Biochemist: The target is a DegV family protein from an Anaerolineae bacterium: MKAITKALDDLMPRTFVTAGLDTLEFLRRSGRMNVFLAGIGSLLQLKPILTIKQGLPGSEKVRTSKKANERLIKMLKDNLPIERFAMLHTNVAEKAEAFRIQVMDFLPKHKVFSMDITPVIGAHIGPGAVGYALVSERTIQ

The starting minibinder is: QDEELMEFFVNQLTSLGNSLFSMIYEELPKKFGDKKKIEKIIKKEKKKFRKLAKKAFKKFVKENQ

In silico complex, binder last:
């Protein structure tokens, strides 16, 4: 009854989820490259980073895959120590593994998982998304 | 075009939200064994999250115009 809700209230402030998306790959696969004609071509130069902080969705933008990777690592480090961690990806297990290796020294020895979320995300964005979900030992900033 | 971008962002945020709820689902199981009640509560939170994702998209568009 209230015990499950209390457990959610204890967990949610310590949760953080993020992923870097590849909007160009989605548009190329869908054949919708004509969106350039509609004046949104500047968005095609961006790599969106979606975030969920304490259950609240948000977003950031960067211009390159390198900057997206650096931003994902920085946000991970900002939430140390990590209690639980999961890699998230859409059909790009090799990229997800490369990221995990980059940050493995910051991850706990247990409760580390990897999730291919392609059945939900891949149908809408195509392959190329890499991110993670974590529970920090502290409240997410 | 705007509708396609909204669908894109809302679906991405919803998919990320589902991963959050999966992680929470793994944290809650031992106190009851009543998995059906936990699933029911999480289903309600997913509905709330979808509304929040629409708000996040509108903010994203506003900040990039």
């Amino acid at each position: 009854m209230k015990a499950i809700t209390k457990a959610l209230d204890d967990l949610m402030p310590r949760t953080f989820v993020t992923a870097g998306l590849d909007t160009l790959e989605f548009l190329r696969r869908s054949g919708r490259m004509n969106v350039f004609l509609a004046g949104i071509g500047s968005l095609l130069q961006l790599k969106p980073i979606l975030t969920i902080k304490q259950g609240l969705p948000g977003s950031e933008k960067v211009r390159t895959s390198k900057k997206a990777n650096e931003r994902l690592i920085k946000m991970l480090k900002d939430n140390l120590p990590i209690e639980r961690f999961a890699m998230l990806h859409t059909n790009v297990a090799e990229k997800a593994e490369a990221f995990r290796i980059q940050v493995m020294d910051f991850l706990p020895k247990h409760k580390v998982f990897s999730m291919d979320i392609t059945p939900v995300i891949g149908a809408h964005i195509g392959p190329g998304a890499v991110g993670y979900a974590l529970v920090s030992e502290r409240t997410i900033q | 075009q705007d509708e396609e971008l909204m669908e894109f962002f809302v679906n991405q945020l919803t998919s990320l939200g589902n991963s959050l709820f999966s992680m929470i689902y793994e944290e809650l199981p031992k106190k009851f064994g009543d998995k059906k009640k936990i699933e029911k509560i999480i289903k309600k939170e997913k509905k709330k999250f979808r509304k929040l994702a629409k708000k996040a998209f509108k903010k994203f568009v506003k900040e990039n115009q």

Nothing here is measured in a lab; the structures and the effect of every change are computed predictions.

The first step is N18Q. What does it do?

Structural biologist: It is predicted to destabilize the complex. Asn18, in the binder's first helix, only grazes the target's Val120, yet with the longer glutamine the binder cannot be placed reliably. So faint a contact does not explain the loss. The starting sequence remains the working design.

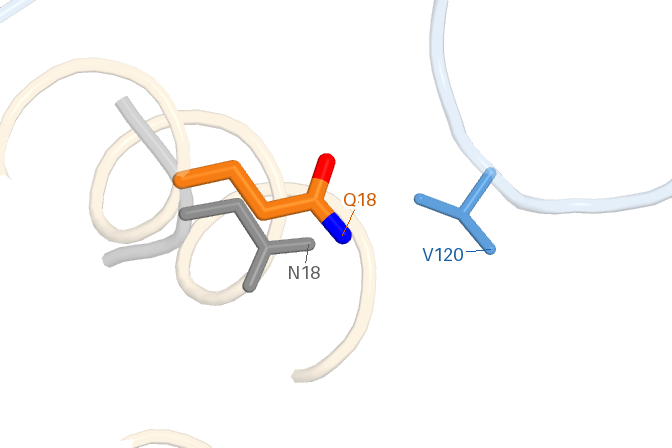
N18Q near the target's Val120, with the old side chain in gray, the new one in orange and target residues in blue. The close-ups each come from a single predicted structure, whose polar contacts are dashed; the text counts only contacts that most of the models share.

Biochemist: What about L20T, in the same helix?

Structural biologist: That ranks lower and is dropped. The binder's Leu20 rests against Thr15 and Val17 on a target strand, while the threonine variant has no dependable binding mode. A shorter, more polar side chain probably covers that surface poorly.

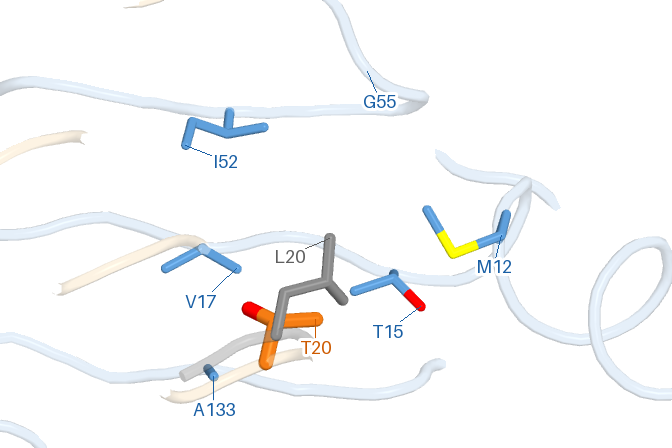
L20T among target residues including Thr15, Val17 and Ile52.

Biochemist: And E4L, near the binder's N-terminus?

Structural biologist: It is predicted to be deleterious, so the glutamate stays. The binder's Glu4 forms a salt bridge with Arg32 in a target loop. Leucine can offer neither charge nor hydrogen bonds, which may be why the binder's position becomes uncertain.

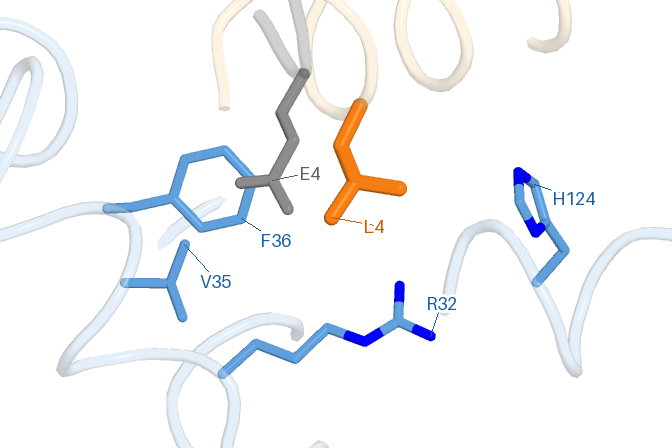
E4L with the target's Arg32, Val35, Phe36 and His124.

Biochemist: How does S19D fare?

Structural biologist: It ranks below the working design. Ser19, in the binder's first helix, lies against Leu88 on a target strand, and with aspartate no trustworthy arrangement emerges. Pressing a carboxylate against a hydrocarbon side chain likely costs it water without supplying a partner. Serine is retained.

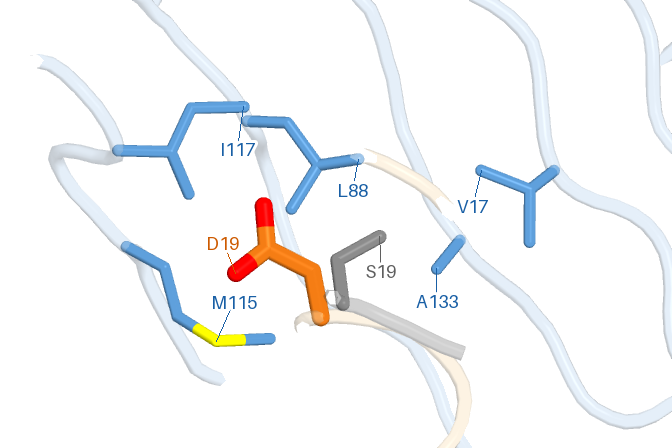
S19D laid onto the earlier design's pose, near the target's Leu88, Met115 and Ile117.

Biochemist: The next step combines Q1M and I41M. What happens?

Structural biologist: Together they are predicted to be neutral, and neither is kept. The binder's first residue trades a faint touch on the target's Asn34 and Val35 for one on Ile40. In the binder's second helix, Ile41 contacts the target's Ile4, and methionine extends to Thr5 and Leu8 as well. The binder also shifts: its Leu16, for example, leaves the target's Leu50 for Leu88. The gains and losses may simply cancel.

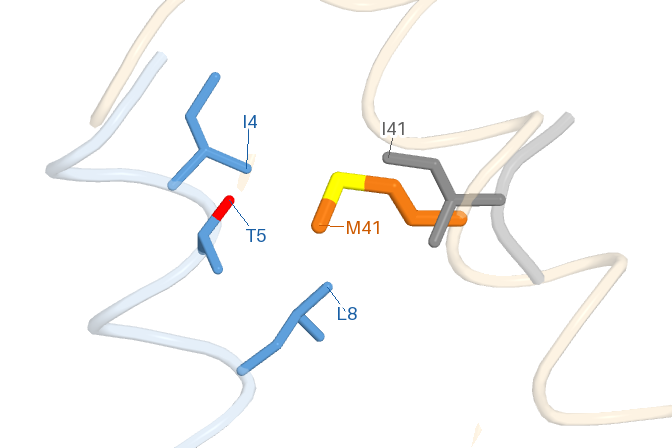
I41M beside the target's Ile4, Thr5 and Leu8.

Biochemist: What does L20D do?

Structural biologist: The prediction is that it destabilizes the complex, so it is set aside. The leucine's contact with the target's Thr15 and Val17 gives way to an unresolved binding mode. As with threonine, the likely trouble is a short, polar side chain on a largely nonpolar patch, here with a charge added.

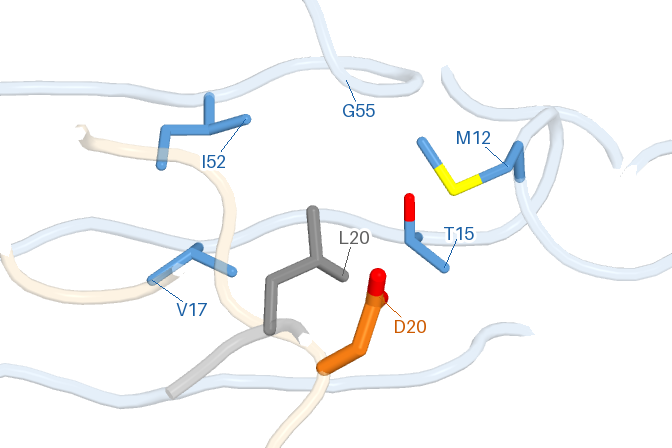
L20D laid onto the earlier design's pose, near the target's Met12, Thr15 and Val17.

Biochemist: And F49E, in the binder's second helix?

Structural biologist: This variant ranks lower and is discarded. The ring of the binder's Phe49 sits against the target's Ile52 and Pro57, both nonpolar strand residues. With glutamate the binder finds no convincing placement, presumably because a charged group cannot replace that broad hydrophobic contact.

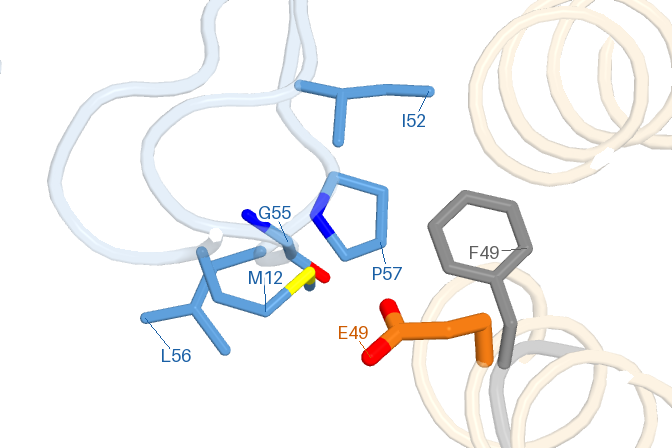
F49E laid onto the earlier design's pose, near the target's Ile52 and Pro57.

Biochemist: What comes of pairing E4Q with N18I?

Structural biologist: The pair is predicted to be deleterious, leaving the working design unchanged. Glutamine removes the charge that the binder's Glu4 presents to the target's Arg32, and isoleucine replaces the asparagine that skims the target's Val120. The resulting complex is too uncertain to read. Each position has already fared worse with another substitution, so either could be responsible.

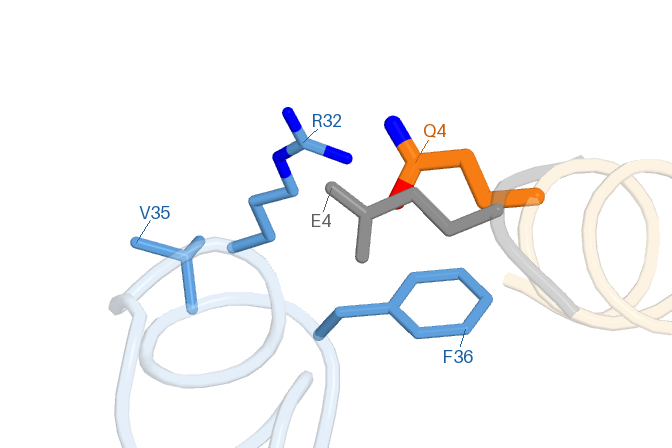
E4Q with the target's Arg32, Val35 and Phe36.

Biochemist: How about D2N with L20M?

Structural biologist: They are predicted to stabilize the complex, and both enter the working design. The binder's Asp2 has no consistent partner, and asparagine only brushes the target's Ile40. Met20 keeps the leucine's contacts with the target's Thr15 and Val17 and adds Met12, Ile52 and Gly55. The binder's Ile24 also gains the target's Met12. A long, flexible, nonpolar chain plausibly fits here better, though neither substitution appears alone, so the credit stays shared.

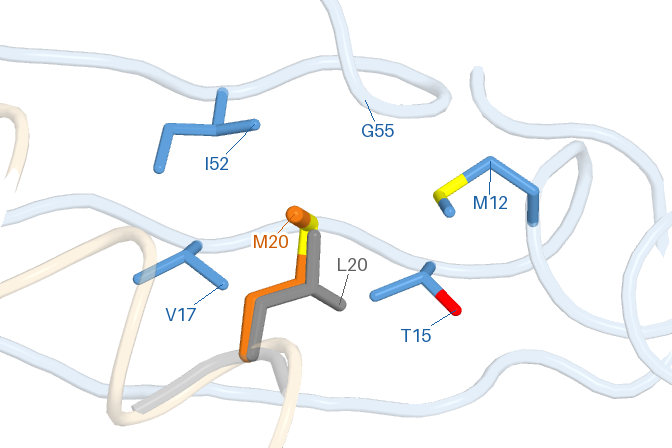
L20M with the target's Met12, Thr15, Val17, Ile52 and Gly55.

Biochemist: What is the effect of E4M plus F60L?

Structural biologist: The combination ranks lower, and both are left behind. In the working design, the binder's Glu4 now only just reaches the target's Arg32, whereas methionine lies against it. Late in the binder's second helix, Phe60 contacts the target's Ser59, while leucine meets Leu43 instead. Losing the carboxylate or the aromatic ring could matter, but these contacts do not settle which.

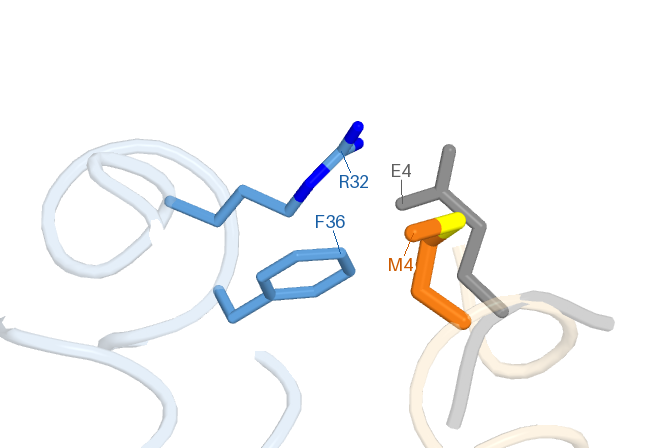
E4M beside the target's Arg32 and Phe36.

Biochemist: And G17N, in the binder's first helix?

Structural biologist: It ranks far higher and joins the working design. Glycine and asparagine alike make only glancing contact with the target's Ile52, so the local picture does not explain the gain. Elsewhere, the binder's Glu4, Phe8 and Met23 pick up the target's Met33, Leu21 and Phe85, respectively. The binder's Met20 lets go of the target's Ile52 and Gly55, and its Ile24 loses the target's Met12. Replacing a flexible glycine may steady the helix or alter how it sits, but that is an inference.

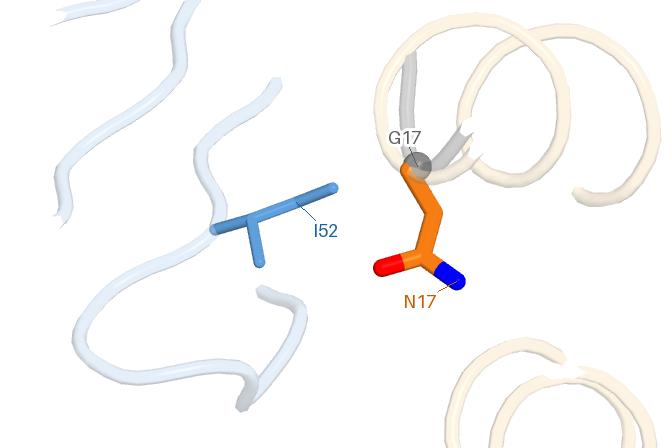
G17N next to the target's Ile52.

Biochemist: What does E27I do at the end of that helix?

Structural biologist: Its predicted effect is neutral, and it is not adopted. The binder's Glu27 forms salt bridges with the target's Arg84 and Lys111 but also sits near the like-charged Glu83. Isoleucine gives up both attraction and repulsion, stays against Arg84 and reaches the target's Leu11. Meanwhile the binder's Met23 loses the target's Arg84, Phe85 and Ala86. The salt bridges seem dispensable, perhaps because these effects offset one another.

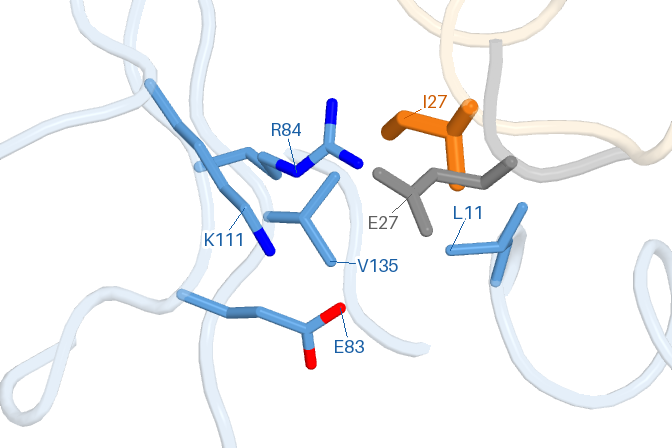
E27I with the target's Leu11, Glu83, Arg84 and Lys111.

Biochemist: How do S19E and M23I fare together?

Structural biologist: They are predicted to destabilize the complex and are not carried forward. Glutamate at binder position 19 still meets the target's Leu88, putting a charge beside a nonpolar group. The binder's Met23 spans the target's Arg84, Phe85, Ala86, Ala133 and Leu134, while the shorter, branched isoleucine keeps only Ala133 and adds Met115. The binder's Leu5 also loses the target's Ile40. The charge is suspect, given the aspartate result, but so is the lost reach.

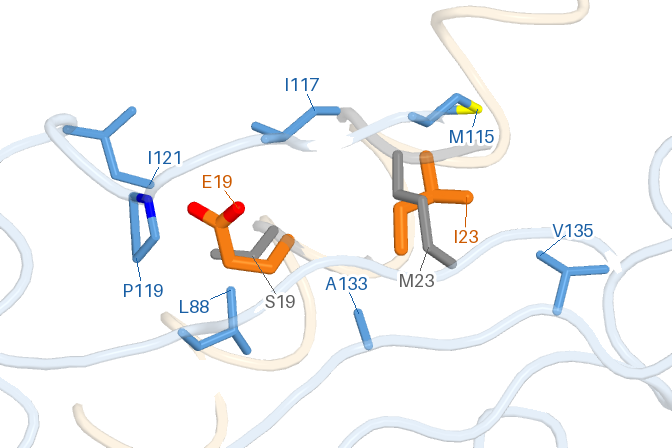
M23I and S19E with target residues including Leu88, Met115 and Ala133.

Biochemist: What about Q1H with K37E?

Structural biologist: The ranking is essentially unchanged, and so the working design stands. The binder's Gln1 touches the target's Ala38, whereas histidine has no lasting partner. In the binder's second helix, Lys37 lies against the target's Met1, and glutamate contacts Ile4 instead. Neither forms a salt bridge with the target, which may be why reversing the charge is tolerated.

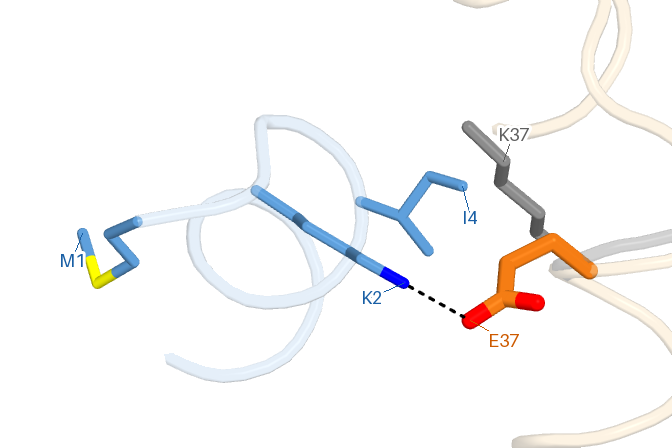
K37E near the target's Met1, Lys2 and Ile4.

Biochemist: And S22W with E27R?

Structural biologist: That pair is predicted to be deleterious, and neither is retained. At binder position 22, tryptophan makes only the same marginal contact with the target's Met115 as serine. Arginine at position 27 pairs with the target's Glu83, but gives up the bridges to Arg84 and Lys111 and puts a like charge beside Arg84. Contacts rearrange too: the binder's Phe21 and Ile24 gain the target's Leu8 as its Leu28 loses it, and its Ile38 leaves the target's Ile4. Since isoleucine was tolerated at position 27, lost bridges alone seem insufficient; repulsion or the tryptophan's bulk could contribute.

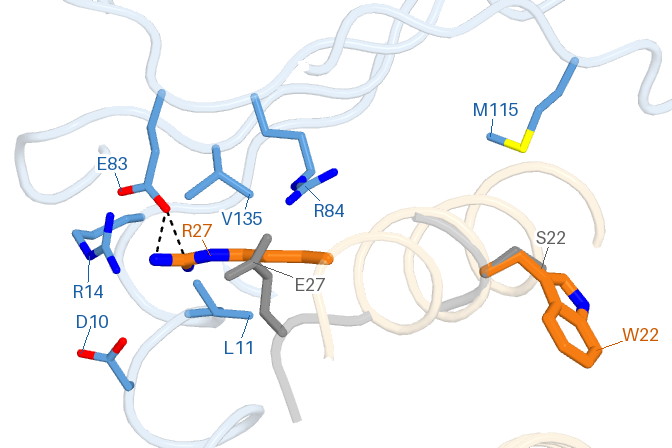
E27R and S22W with target residues including Glu83, Arg84 and Met115.

Biochemist: What does F60R do?

Structural biologist: It ranks lower, so phenylalanine stays. The binder's Phe60 now rests on Leu43 in a target helix, and arginine exchanges that for a hydrogen bond to the target's Ser59. The binder's Ile24 gains the target's Leu11, but its Glu4 and Leu5 lose the target's Met33, and its Phe8 loses Leu24. The hydrogen bond apparently does not repay the lost nonpolar contacts.

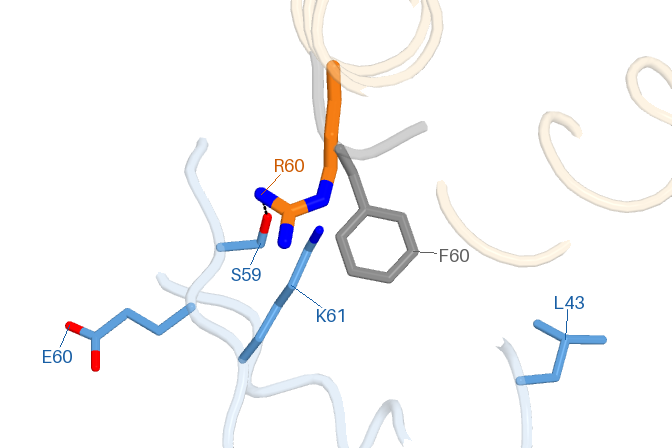
F60R with the target's Leu43, Ser59, Glu60 and Lys61.

Biochemist: Which design comes out on top overall?

Structural biologist: The one carrying D2N, G17N and L20M. It ranks far above the start, and its interface is predicted with confidence: QNEELMEFFVNQLTSLNNSMFSMIYEELPKKFGDKKKIEKIIKKEKKKFRKLAKKAFKKFVKENQ

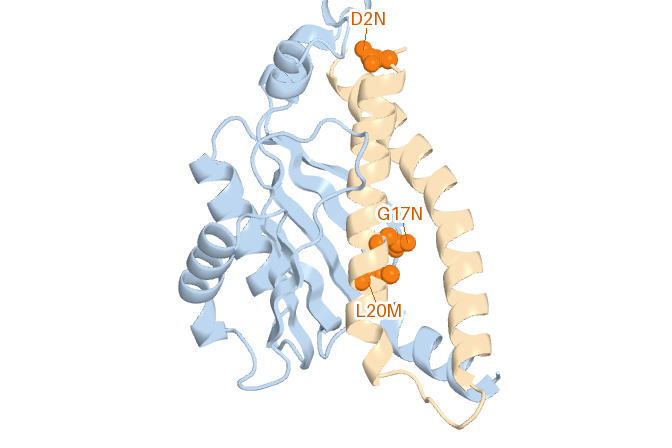
The final complex, with the target in pale blue, the binder in pale orange and side chains that differ from the start as orange spheres.

Biochemist: So what does this target want from a binder?

Structural biologist: The predictions favor a largely nonpolar face on both helices. In the first, the binder's Phe8 nestles among the target's Leu21, Leu24, Phe26 and Ile125, and its Phe9, Leu13 and Leu16 gather around the target's Leu50. In the second, the binder's Ile38 and Ile41 cover the target's Ile4, its Phe49 meets Ile52 and Pro57, and its Phe60 meets Leu43. Of these, only positions 49 and 60 are probed singly, and both prefer the aromatic ring to a charged group.

The favored binder also has long, nonpolar side chains at positions 20 and 23, although the evidence for each methionine comes from paired substitutions. Asparagine in place of glycine at position 17 is the clearest single gain. Glu4, which ends up hydrogen-bonded to the backbone of the target's Met33, is best kept, as are Asn18 and the small, uncharged Ser19. Binder positions 1, 27, 37 and 41 appear more forgiving. The predictions argue against acidic residues at binder positions 19, 20 and 49, a short polar one at 20 and arginine at 60.